# What makes a nanobody suit this cupin

The target is a cupin from Alphaproteobacteria, and the binder is a nanobody. Each chain is numbered sequentially from its first residue.

Target sequence: MALQHAKSGEVIHLGALAPERGAAGTAALVKSDRFEAIHLVVPAGSTIPPHHVAGYLTLHCLEGRVTLGPTNIALGAGDWVYLERGDQHSVQGIEDARLLLTILFDTPPTP

Starting nanobody, the first running best: QVQLVESGGGLVQPGRSLRLSCAASGYRSIMYLGAWYRQAPGKQRELVASIDIFLKTKYADSVKGRFTISRDNGKNTVYLQMNSLKPEDTAVYYCNVNYGEYWGQGTQVTVSS

Structure prediction before any mutation:
Amino acid sequence: MALQHAKSGEVIHLGALAPERGAAGTAALVKSDRFEAIHLVVPAGSTIPPHHVAGYLTLHCLEGRVTLGPTNIALGAGDWVYLERGDQHSVQGIEDARLLLTILFDTPPTP
Amino acid sequence: QVQLVESGGGLVQPGRSLRLSCAASGYRSIMYLGAWYRQAPGKQRELVASIDIFLKTKYADSVKGRFTISRDNGKNTVYLQMNSLKPEDTAVYYCNVNYGEYWGQGTQVTVSS
Repeated sequence: MALQHAKSGEVIHLGALAPERGAAGTAALVKSDRFEAIHLVVPAGSTIPPHHVAGYLTLHCLEGRVTLGPTNIALGAGDWVYLERGDQHSVQGIEDARLLLTILFDTPPTP
Repeated sequence: QVQLVESGGGLVQPGRSLRLSCAASGYRSIMYLGAWYRQAPGKQRELVASIDIFLKTKYADSVKGRFTISRDNGKNTVYLQMNSLKPEDTAVYYCNVNYGEYWGQGTQVTVSS
């Protein structure tokens, strides 16, 4: 079940989100022409294979633990990292994890 | 303005193979789910295969062992390899991204002698 997108000024309590397990629990919190914010659910033992996005990506681990490949960067609860445009990365769940991802787009979408 | 562009359809004899591709042009976010549906004349659109961000797959019983779905996140592309094609596989095949968020226009697959 996808979450409703947040409205401007609406407070989202990230710790209170009750994620479904697996990819079905992953959903956008906000989509705009400048950025997208995503609540990402990564079960222990699962791996998102190498990928990149069209822009800068920030990852904030809210709960659990993941590693980012290929550099094996560890993220636990409270940890934050950003990746530059075009950097490929993978995400491996070490413990059942939830992350806040923010994608900052390089350019506005074509109208 | 995201467009899903399907390719790889056509007319083939039974027993042959086709490979469908679906490229998500203009897509800038994360593809949580890639899927292929099909619709034969007079029938409801049915799920053929899906693949999630963790590469977990689901298949319709009628295609298990013959069809393989895959994805290339670097190209935002979803593929459907269709082996051992049968006349009953004849349909328009539609690409779907993110649980119905985006749909392609469809590509015709016709399997006949």

Every structure and every outcome below is computed, not measured: the rankings come from how a model scores the predicted interface.

## Step 1. Position 54, CDR2

Problem: What happens with arginine in place of Phe54 in the binder?

Solution: The edit is predicted to impair binding severely, and the running best stays. Phe54 packs against the target's Gly22, Ala23, Val42, Pro43, Ser46 and Ile48, a largely nonpolar patch. The model finds no dependable placement for the arginine. A likely reason is that a charged side chain is poorly suited to such greasy surroundings.

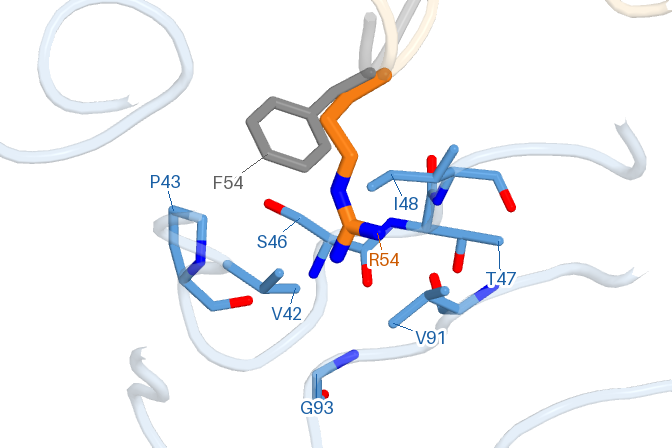
Close-up of arginine in place of Phe54, laid onto the earlier design's pose, with the old side chain in gray, the new one in orange and target residues including Val42, Pro43, Ser46 and Ile48 in blue. Each close-up shows one of several predicted models, with close polar atoms joined by dashes; the description keeps to bonds found in a majority of the models.

## Step 2. Position 101, CDR3

Problem: Glu101 is acidic. How does tyrosine in place of Glu101 compare?

Solution: It ranks worse, so the edit is dropped. Glu101 forms a salt bridge with the target's Lys31. Tyrosine carries no negative charge to offer that lysine, which probably accounts for the loss, though the variant's own pose is too uncertain to read.

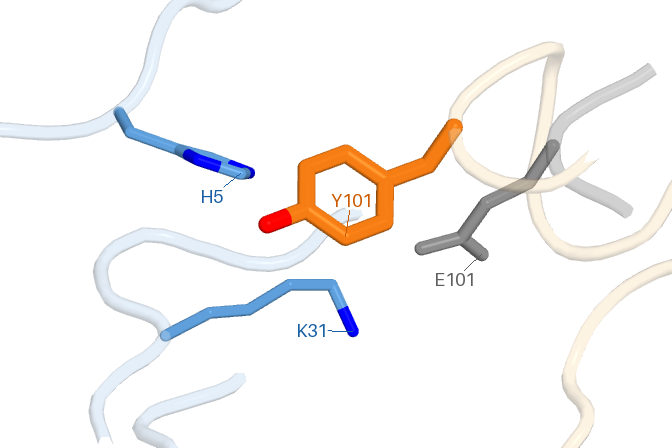
Close-up of tyrosine in place of Glu101, with the target's His5 and Lys31.

## Step 3. Position 28, CDR1

Problem: Can an uncharged chain do the work of a long, charged one? The edit is methionine in place of Arg28.

Solution: Predicted affinity decreases, and the running best is unchanged. Arg28 packs on the target's Ala54, Phe105 and Pro109, and its side chain hydrogen-bonds to the backbone of Thr107. Methionine could still pack but cannot make that hydrogen bond, a plausible cause of the drop. Its modelled position is not reliable.

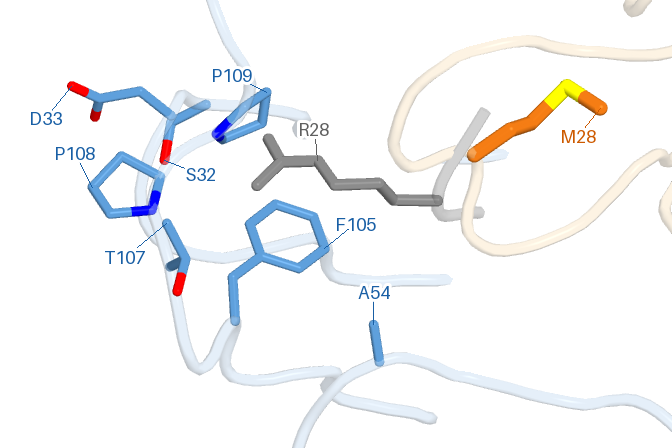
Close-up of methionine in place of Arg28, with target residues including Ala54, Phe105, Thr107 and Pro109.

## Step 4. Positions 28 and 101, CDR1 and CDR3

Problem: Now two edits arrive together: phenylalanine in place of Arg28 and glycine in place of Glu101. Where does the pair land?

Solution: By the score it is far inferior to the running best, which stands. The pair gives up both the arginine's hydrogen bond to the Thr107 backbone and the glutamate's salt bridge with Lys31. Neither replacement can supply the missing polar or charged group, which may explain the result. The two shares of the damage cannot be separated, and neither new residue is placed with confidence.

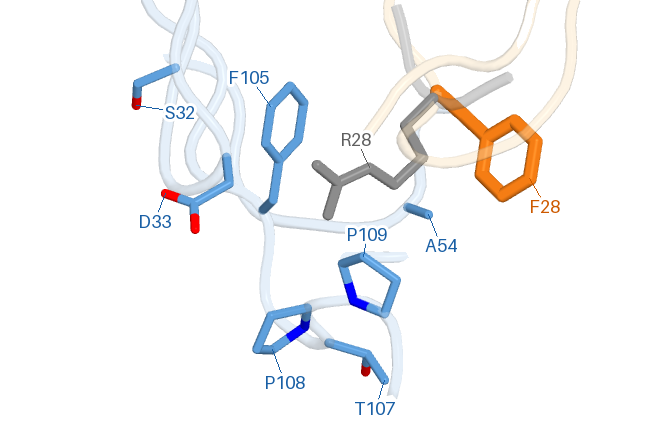
Close-up of phenylalanine in place of Arg28, with target residues including Asp33, Ala54, Phe105, Thr107 and Pro109.

## Step 5. Positions 98 and 101, CDR3

Problem: Consider aspartate in place of Asn98 together with aspartate in place of Glu101. What does this pair do?

Solution: Predicted affinity increases, and the double variant becomes the running best. Asn98 had no steady contact with the target; Asp98 now packs on Lys31 and forms a salt bridge with it. Asp101 keeps the salt bridge that Glu101 had, packs on the same lysine and adds a hydrogen bond to His5. Two acids facing one lysine probably help through charge, but the edits came together, so neither earns the credit alone. Elsewhere, Arg28 gains hydrogen bonds to the backbone of Asp33 and, backbone to backbone, with Ala54, while Ile30 and Tyr32 give up packing on Ile38.

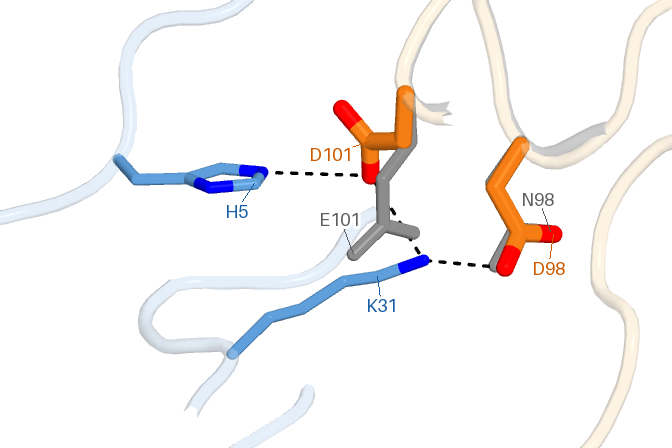
Close-up of aspartates in place of Asn98 and Glu101, the old binder laid onto the new pose, with the target's His5 and Lys31.

## Step 6. Positions 27 and 29, CDR1

Problem: How does the running best respond to glutamine in place of Tyr27 plus valine in place of Ser29?

Solution: The pair is predicted to destabilize the complex strongly, and it is set aside. Tyr27 only grazes the target's Lys31, but Ser29 hydrogen-bonds to Glu36. Valine's side chain cannot form that bond, a possible reason for the fall. The edits were not tested apart, and the new pose is not trustworthy.

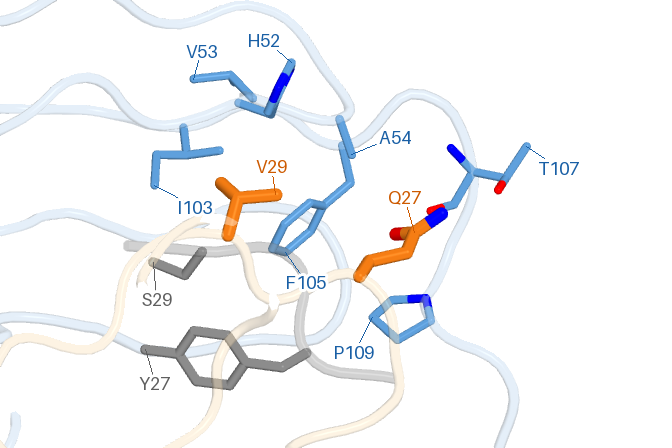
Close-up of valine in place of Ser29 and glutamine in place of Tyr27, with target residues including His52, Val53, Ala54 and Phe105.

## Step 7. Positions 28 and 102, CDR1 and CDR3

Problem: Next come serine in place of Arg28 and lysine in place of Tyr102, again as a pair. Better or worse?

Solution: Much worse, in the model's ranking; the running best holds. Arg28 bonds to the backbone of Asp33 and Thr107 and packs on Ala54 and Phe105, while Tyr102 packs on Lys31. Serine is too short to replace arginine's reach, and a lysine at 102 may repel the target's lysine. How much each edit costs remains unknown, as does where the new side chains settle.

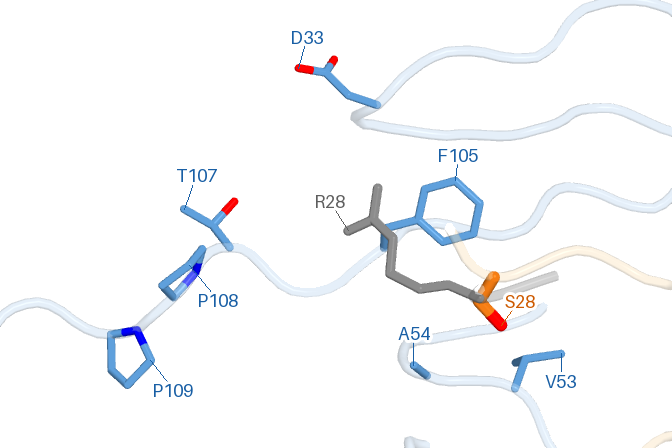
Close-up of serine in place of Arg28, with target residues including Asp33, Ala54, Phe105 and Thr107.

## Step 8. Position 29, CDR1

Problem: What follows from lysine in place of Ser29, made on its own?

Solution: The edit ranks far worse and is not kept. Ser29's hydrogen bond to the target's Glu36 is the contact at stake. Opposite charges should attract here, so charge does not explain the decline; lysine's much greater size might. With no firm pose for it, that stays a guess.

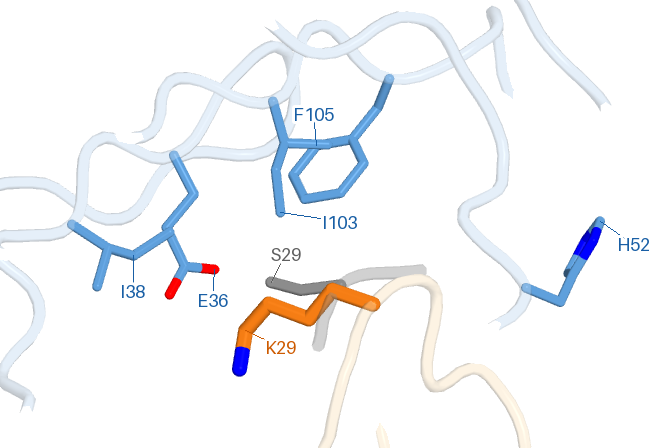
Close-up of lysine in place of Ser29, with target residues including Glu36, Ile38 and His52.

## Step 9. Position 31, CDR1

Problem: Does it matter if lysine stands in place of Met31?

Solution: It matters a great deal: the edit is predicted to impair binding sharply, and the running best remains. Yet Met31 has no steady contact with the target, and the lysine cannot be placed with confidence. The contacts do not explain this result.

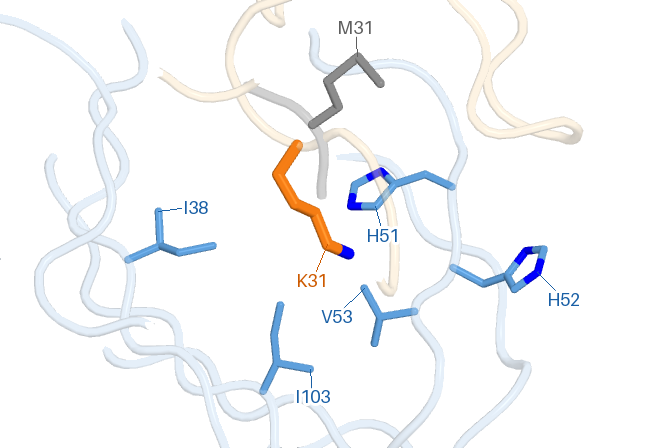
Close-up of lysine in place of Met31, laid onto the earlier design's pose, with target residues including Ile38, His51, His52 and Val53.

## Step 10. Position 101, CDR3

Problem: Position 101 now holds aspartate. What does threonine in place of Asp101 change?

Solution: Predicted affinity falls, and aspartate stays. Asp101 had a salt bridge with Lys31, packing on it and a hydrogen bond to His5; Thr101 keeps no steady contact with the target. Threonine is polar but uncharged, so it cannot answer the lysine, a likely cause. Tyr32 also shifts, gaining a hydrogen bond to Glu36 and packing on Ile38, but these gains do not rescue the ranking.

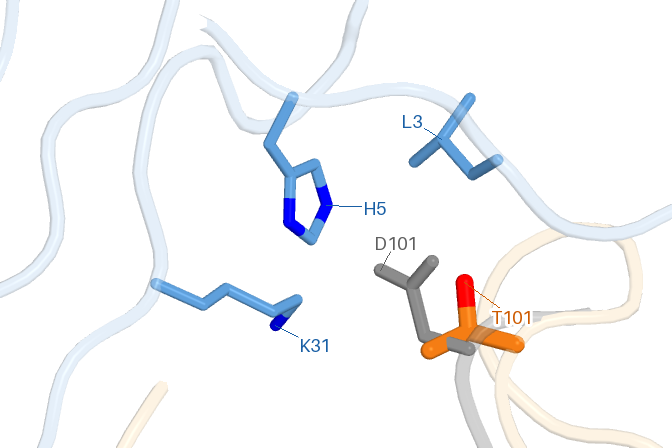
Close-up of threonine in place of Asp101, with the target's Leu3, His5 and Lys31.

## Step 11. Position 53, CDR2

Problem: Would a larger nonpolar side chain serve better? Try phenylalanine in place of Ile53.

Solution: The score barely moves, and the edit is not carried forward. Ile53 packs on the target's Ile48; Phe53 packs on Ile48 as well as Thr26 and Leu40. Both side chains are nonpolar, which may be why the site accepts either, but the wider contact brings no predicted gain.

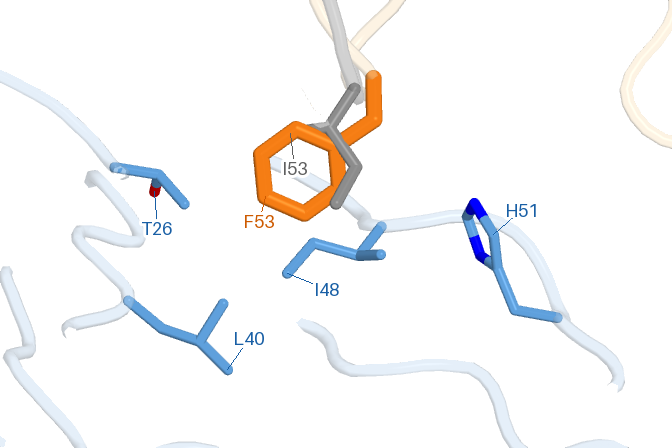
Close-up of phenylalanine in place of Ile53, with the target's Thr26, Leu40, Ile48 and His51.

## Step 12. Position 99, CDR3

Problem: What is the effect of trimming a side chain, with alanine in place of Tyr99?

Solution: The edit is predicted to improve binding and enters the running best. Tyr99 packed on the target's Leu3, whereas Ala99 makes only light contact with Met1, Ala2 and Leu3. Contact is lost, then, and the list alone does not explain the gain. Perhaps the bulky ring was a poor fit here.

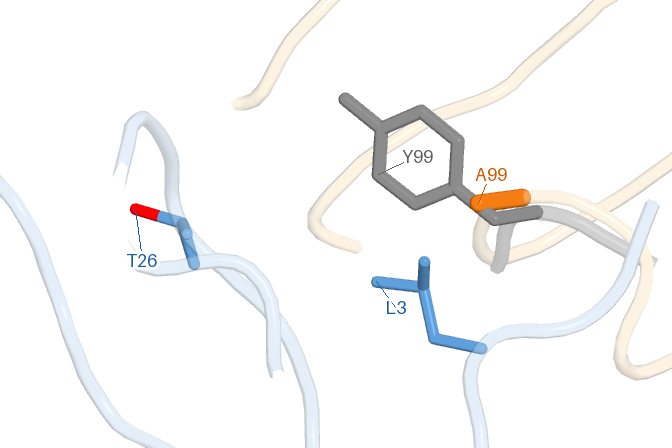
Close-up of alanine in place of Tyr99, with the target's Leu3 and Thr26.

## Step 13. Position 102, CDR3

Problem: Here asparagine goes in place of Tyr102. How does it fare?

Solution: Very poorly: predicted binding weakens by a large margin, and tyrosine is retained. Tyr102 packs on Lys31, while Asn102 has no steady target contact. Neighbouring Asp101 also loses its salt bridge and packing with Lys31 and its hydrogen bond to His5. Asparagine lacks the broad aromatic ring that covers the lysine, which may be what unsettles this corner.

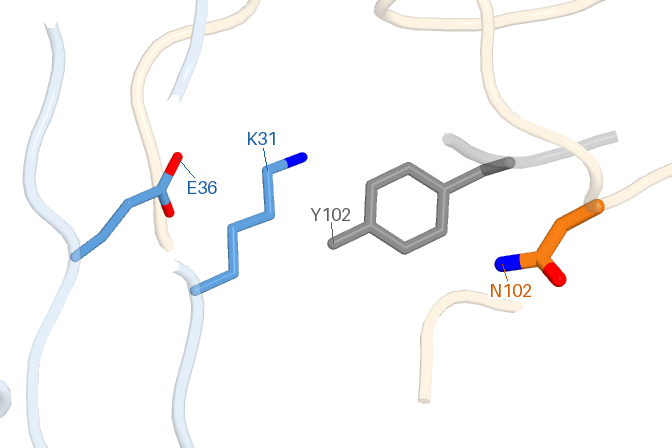
Close-up of asparagine in place of Tyr102, with the target's Lys31 and Glu36.

## Step 14. Position 54, CDR2

Problem: Back to position 54, this time with leucine in place of Phe54. What changes?

Solution: The leucine variant is superior by the score and becomes the running best. Phe54 packed on Val42, Pro43, Ser46, Thr47 and Ile48; Leu54 keeps Pro43, Ser46 and Ile48, and nearby Ile53 gains packing on Thr26. Leucine is smaller but still nonpolar, so it plausibly suits the same patch with less bulk.

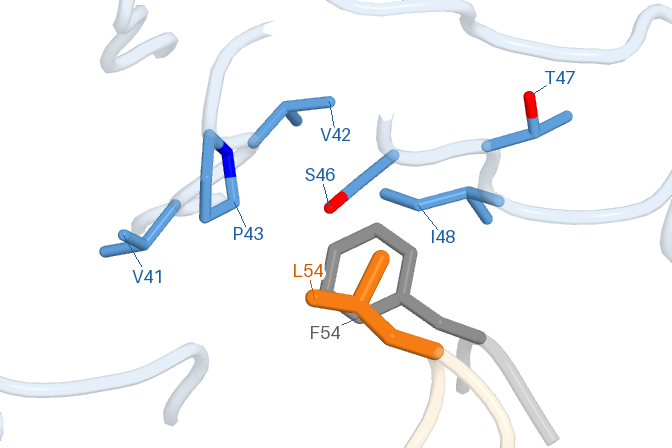
Close-up of leucine in place of Phe54, with target residues including Val42, Pro43, Ser46, Thr47 and Ile48.

## Step 15. Position 32, CDR1

Problem: Can a flexible nonpolar chain replace an aromatic one, with methionine in place of Tyr32?

Solution: Not by this prediction: the edit ranks worse, and the running best stands. Tyr32 packs on the target's Thr26, Ala27 and Ala28, and Met32 holds none of them steadily. Met31 picks up packing on Thr26 and Ala27, evidently without making up the difference. Losing the broad ring is the probable cause.

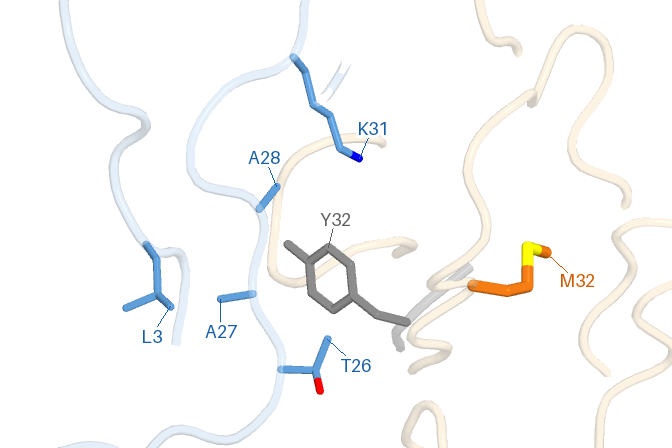
Close-up of methionine in place of Tyr32, with the target's Leu3, Thr26, Ala27, Ala28 and Lys31.

## Step 16. Positions 31 and 99, CDR1 and CDR3

Problem: Take lysine in place of Met31 along with tyrosine in place of Ala99, which restores the starting residue there. What is the outcome?

Solution: The pair is predicted to destabilize the complex severely and is rejected. Met31 just brushes His51, and Ala99 lightly touches Met1, Ala2 and Leu3. Such slight contacts do not account for so large a drop, the new pose is unreliable, and the pair alone cannot say which edit does the harm.

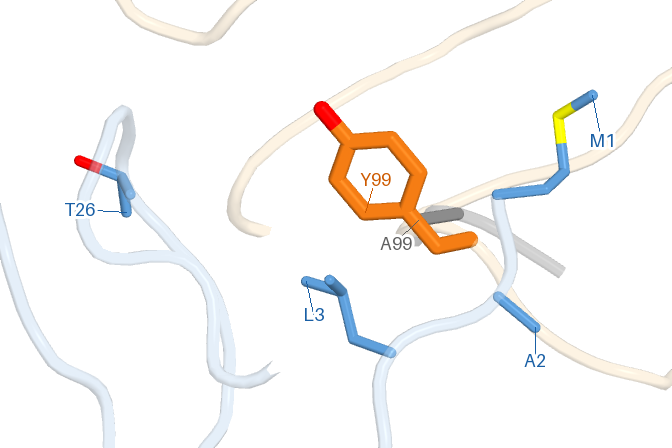
Close-up of tyrosine in place of Ala99, laid onto the earlier design's pose, with the target's Met1, Ala2, Leu3 and Thr26.

## Step 17. Position 31, CDR1

Problem: And lysine in place of Met31 alone, on the same running best?

Solution: It too ranks far worse, so methionine stays. This edit is therefore enough to cause a large predicted loss without any change at 99. Met31's faint touch on His51 explains little, and the lysine has no settled pose. Swapping a nonpolar side chain for a charged one may be the trouble, but the contacts cannot confirm it.

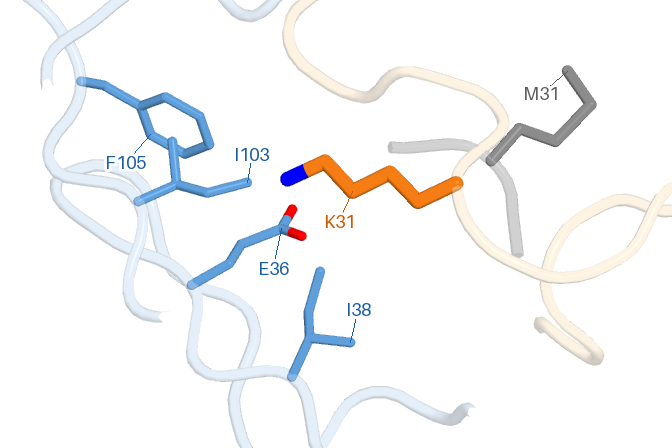
Close-up of lysine in place of Met31, laid onto the earlier design's pose, with the target's Glu36, Ile38, Ile103 and Phe105.

## Step 18. Position 32, CDR1

Problem: What does arginine in place of Tyr32 do?

Solution: Predicted affinity decreases greatly, and the running best is kept. Arg32 still packs on Thr26 and Ala27 but loses Ala28, and it sits close to the target's Lys31. Two positive charges so near each other probably repel. Ile30 also gives up packing on Val53 and Ile103, taking Ile38 instead.

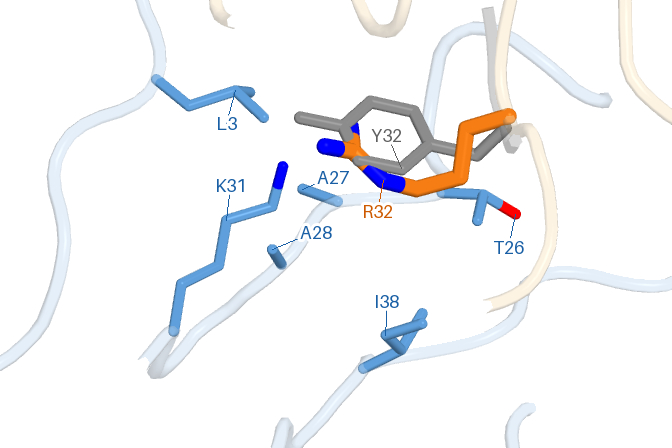
Close-up of arginine in place of Tyr32, with target residues including Thr26, Ala27, Ala28, Lys31 and Ile38.

## Step 19. Position 34, CDR1

Problem: Finally, what of glutamate in place of Gly34?

Solution: The ranking is essentially unchanged, and the edit is not adopted. Neither residue has a steady contact with the target, which fits the absence of any clear effect.

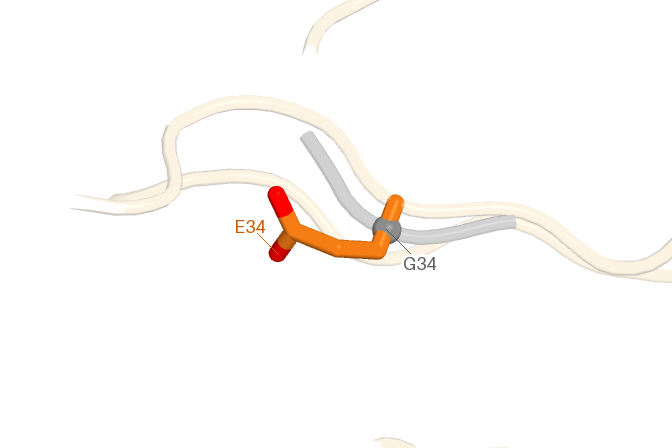
Close-up of glutamate in place of Gly34, with no target residue close enough to be drawn.

## The overall best design

The overall best is the running best from step 14. It carries aspartate at 98 and 101, alanine at 99 and leucine at 54, and it ranks far better than the start, though its predicted interface is only moderately confident.

Final nanobody: QVQLVESGGGLVQPGRSLRLSCAASGYRSIMYLGAWYRQAPGKQRELVASIDILLKTKYADSVKGRFTISRDNGKNTVYLQMNSLKPEDTAVYYCNVDAGDYWGQGTQVTVSS

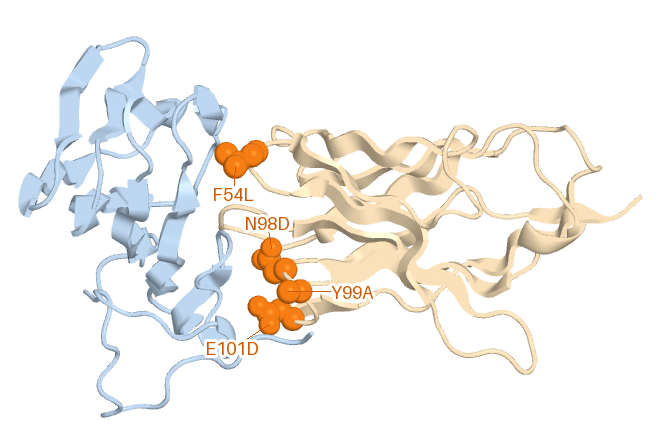
The whole final complex, with the target in pale blue, the binder in pale orange and the side chains that differ from the start as orange spheres.

## What this target wants from a binder

The predictions favor acidic side chains facing the target's Lys31. At 101, aspartate is favored and uncharged replacements rank worse; Asp98 adds a second salt bridge, though its own share was never isolated. Tyr102 should stay aromatic beside that lysine: asparagine there is costly, and lysine failed as part of a pair.

In CDR2, position 54 calls for a nonpolar side chain against Pro43, Ser46 and Ile48, with leucine favored over phenylalanine and arginine to be avoided. Position 53 accepts isoleucine or phenylalanine about equally.

In CDR1, keep Arg28 for its hydrogen bonds and packing, since every variant containing a replacement ranks worse. Keep the small, polar Ser29 near Glu36, and Tyr32 over Thr26, Ala27 and Ala28, where a positive charge near Lys31 is especially unwelcome. Avoid lysine at 31, even though the contacts don't show why. Alanine is favored over tyrosine at 99, and position 34 appears indifferent to the one change tried.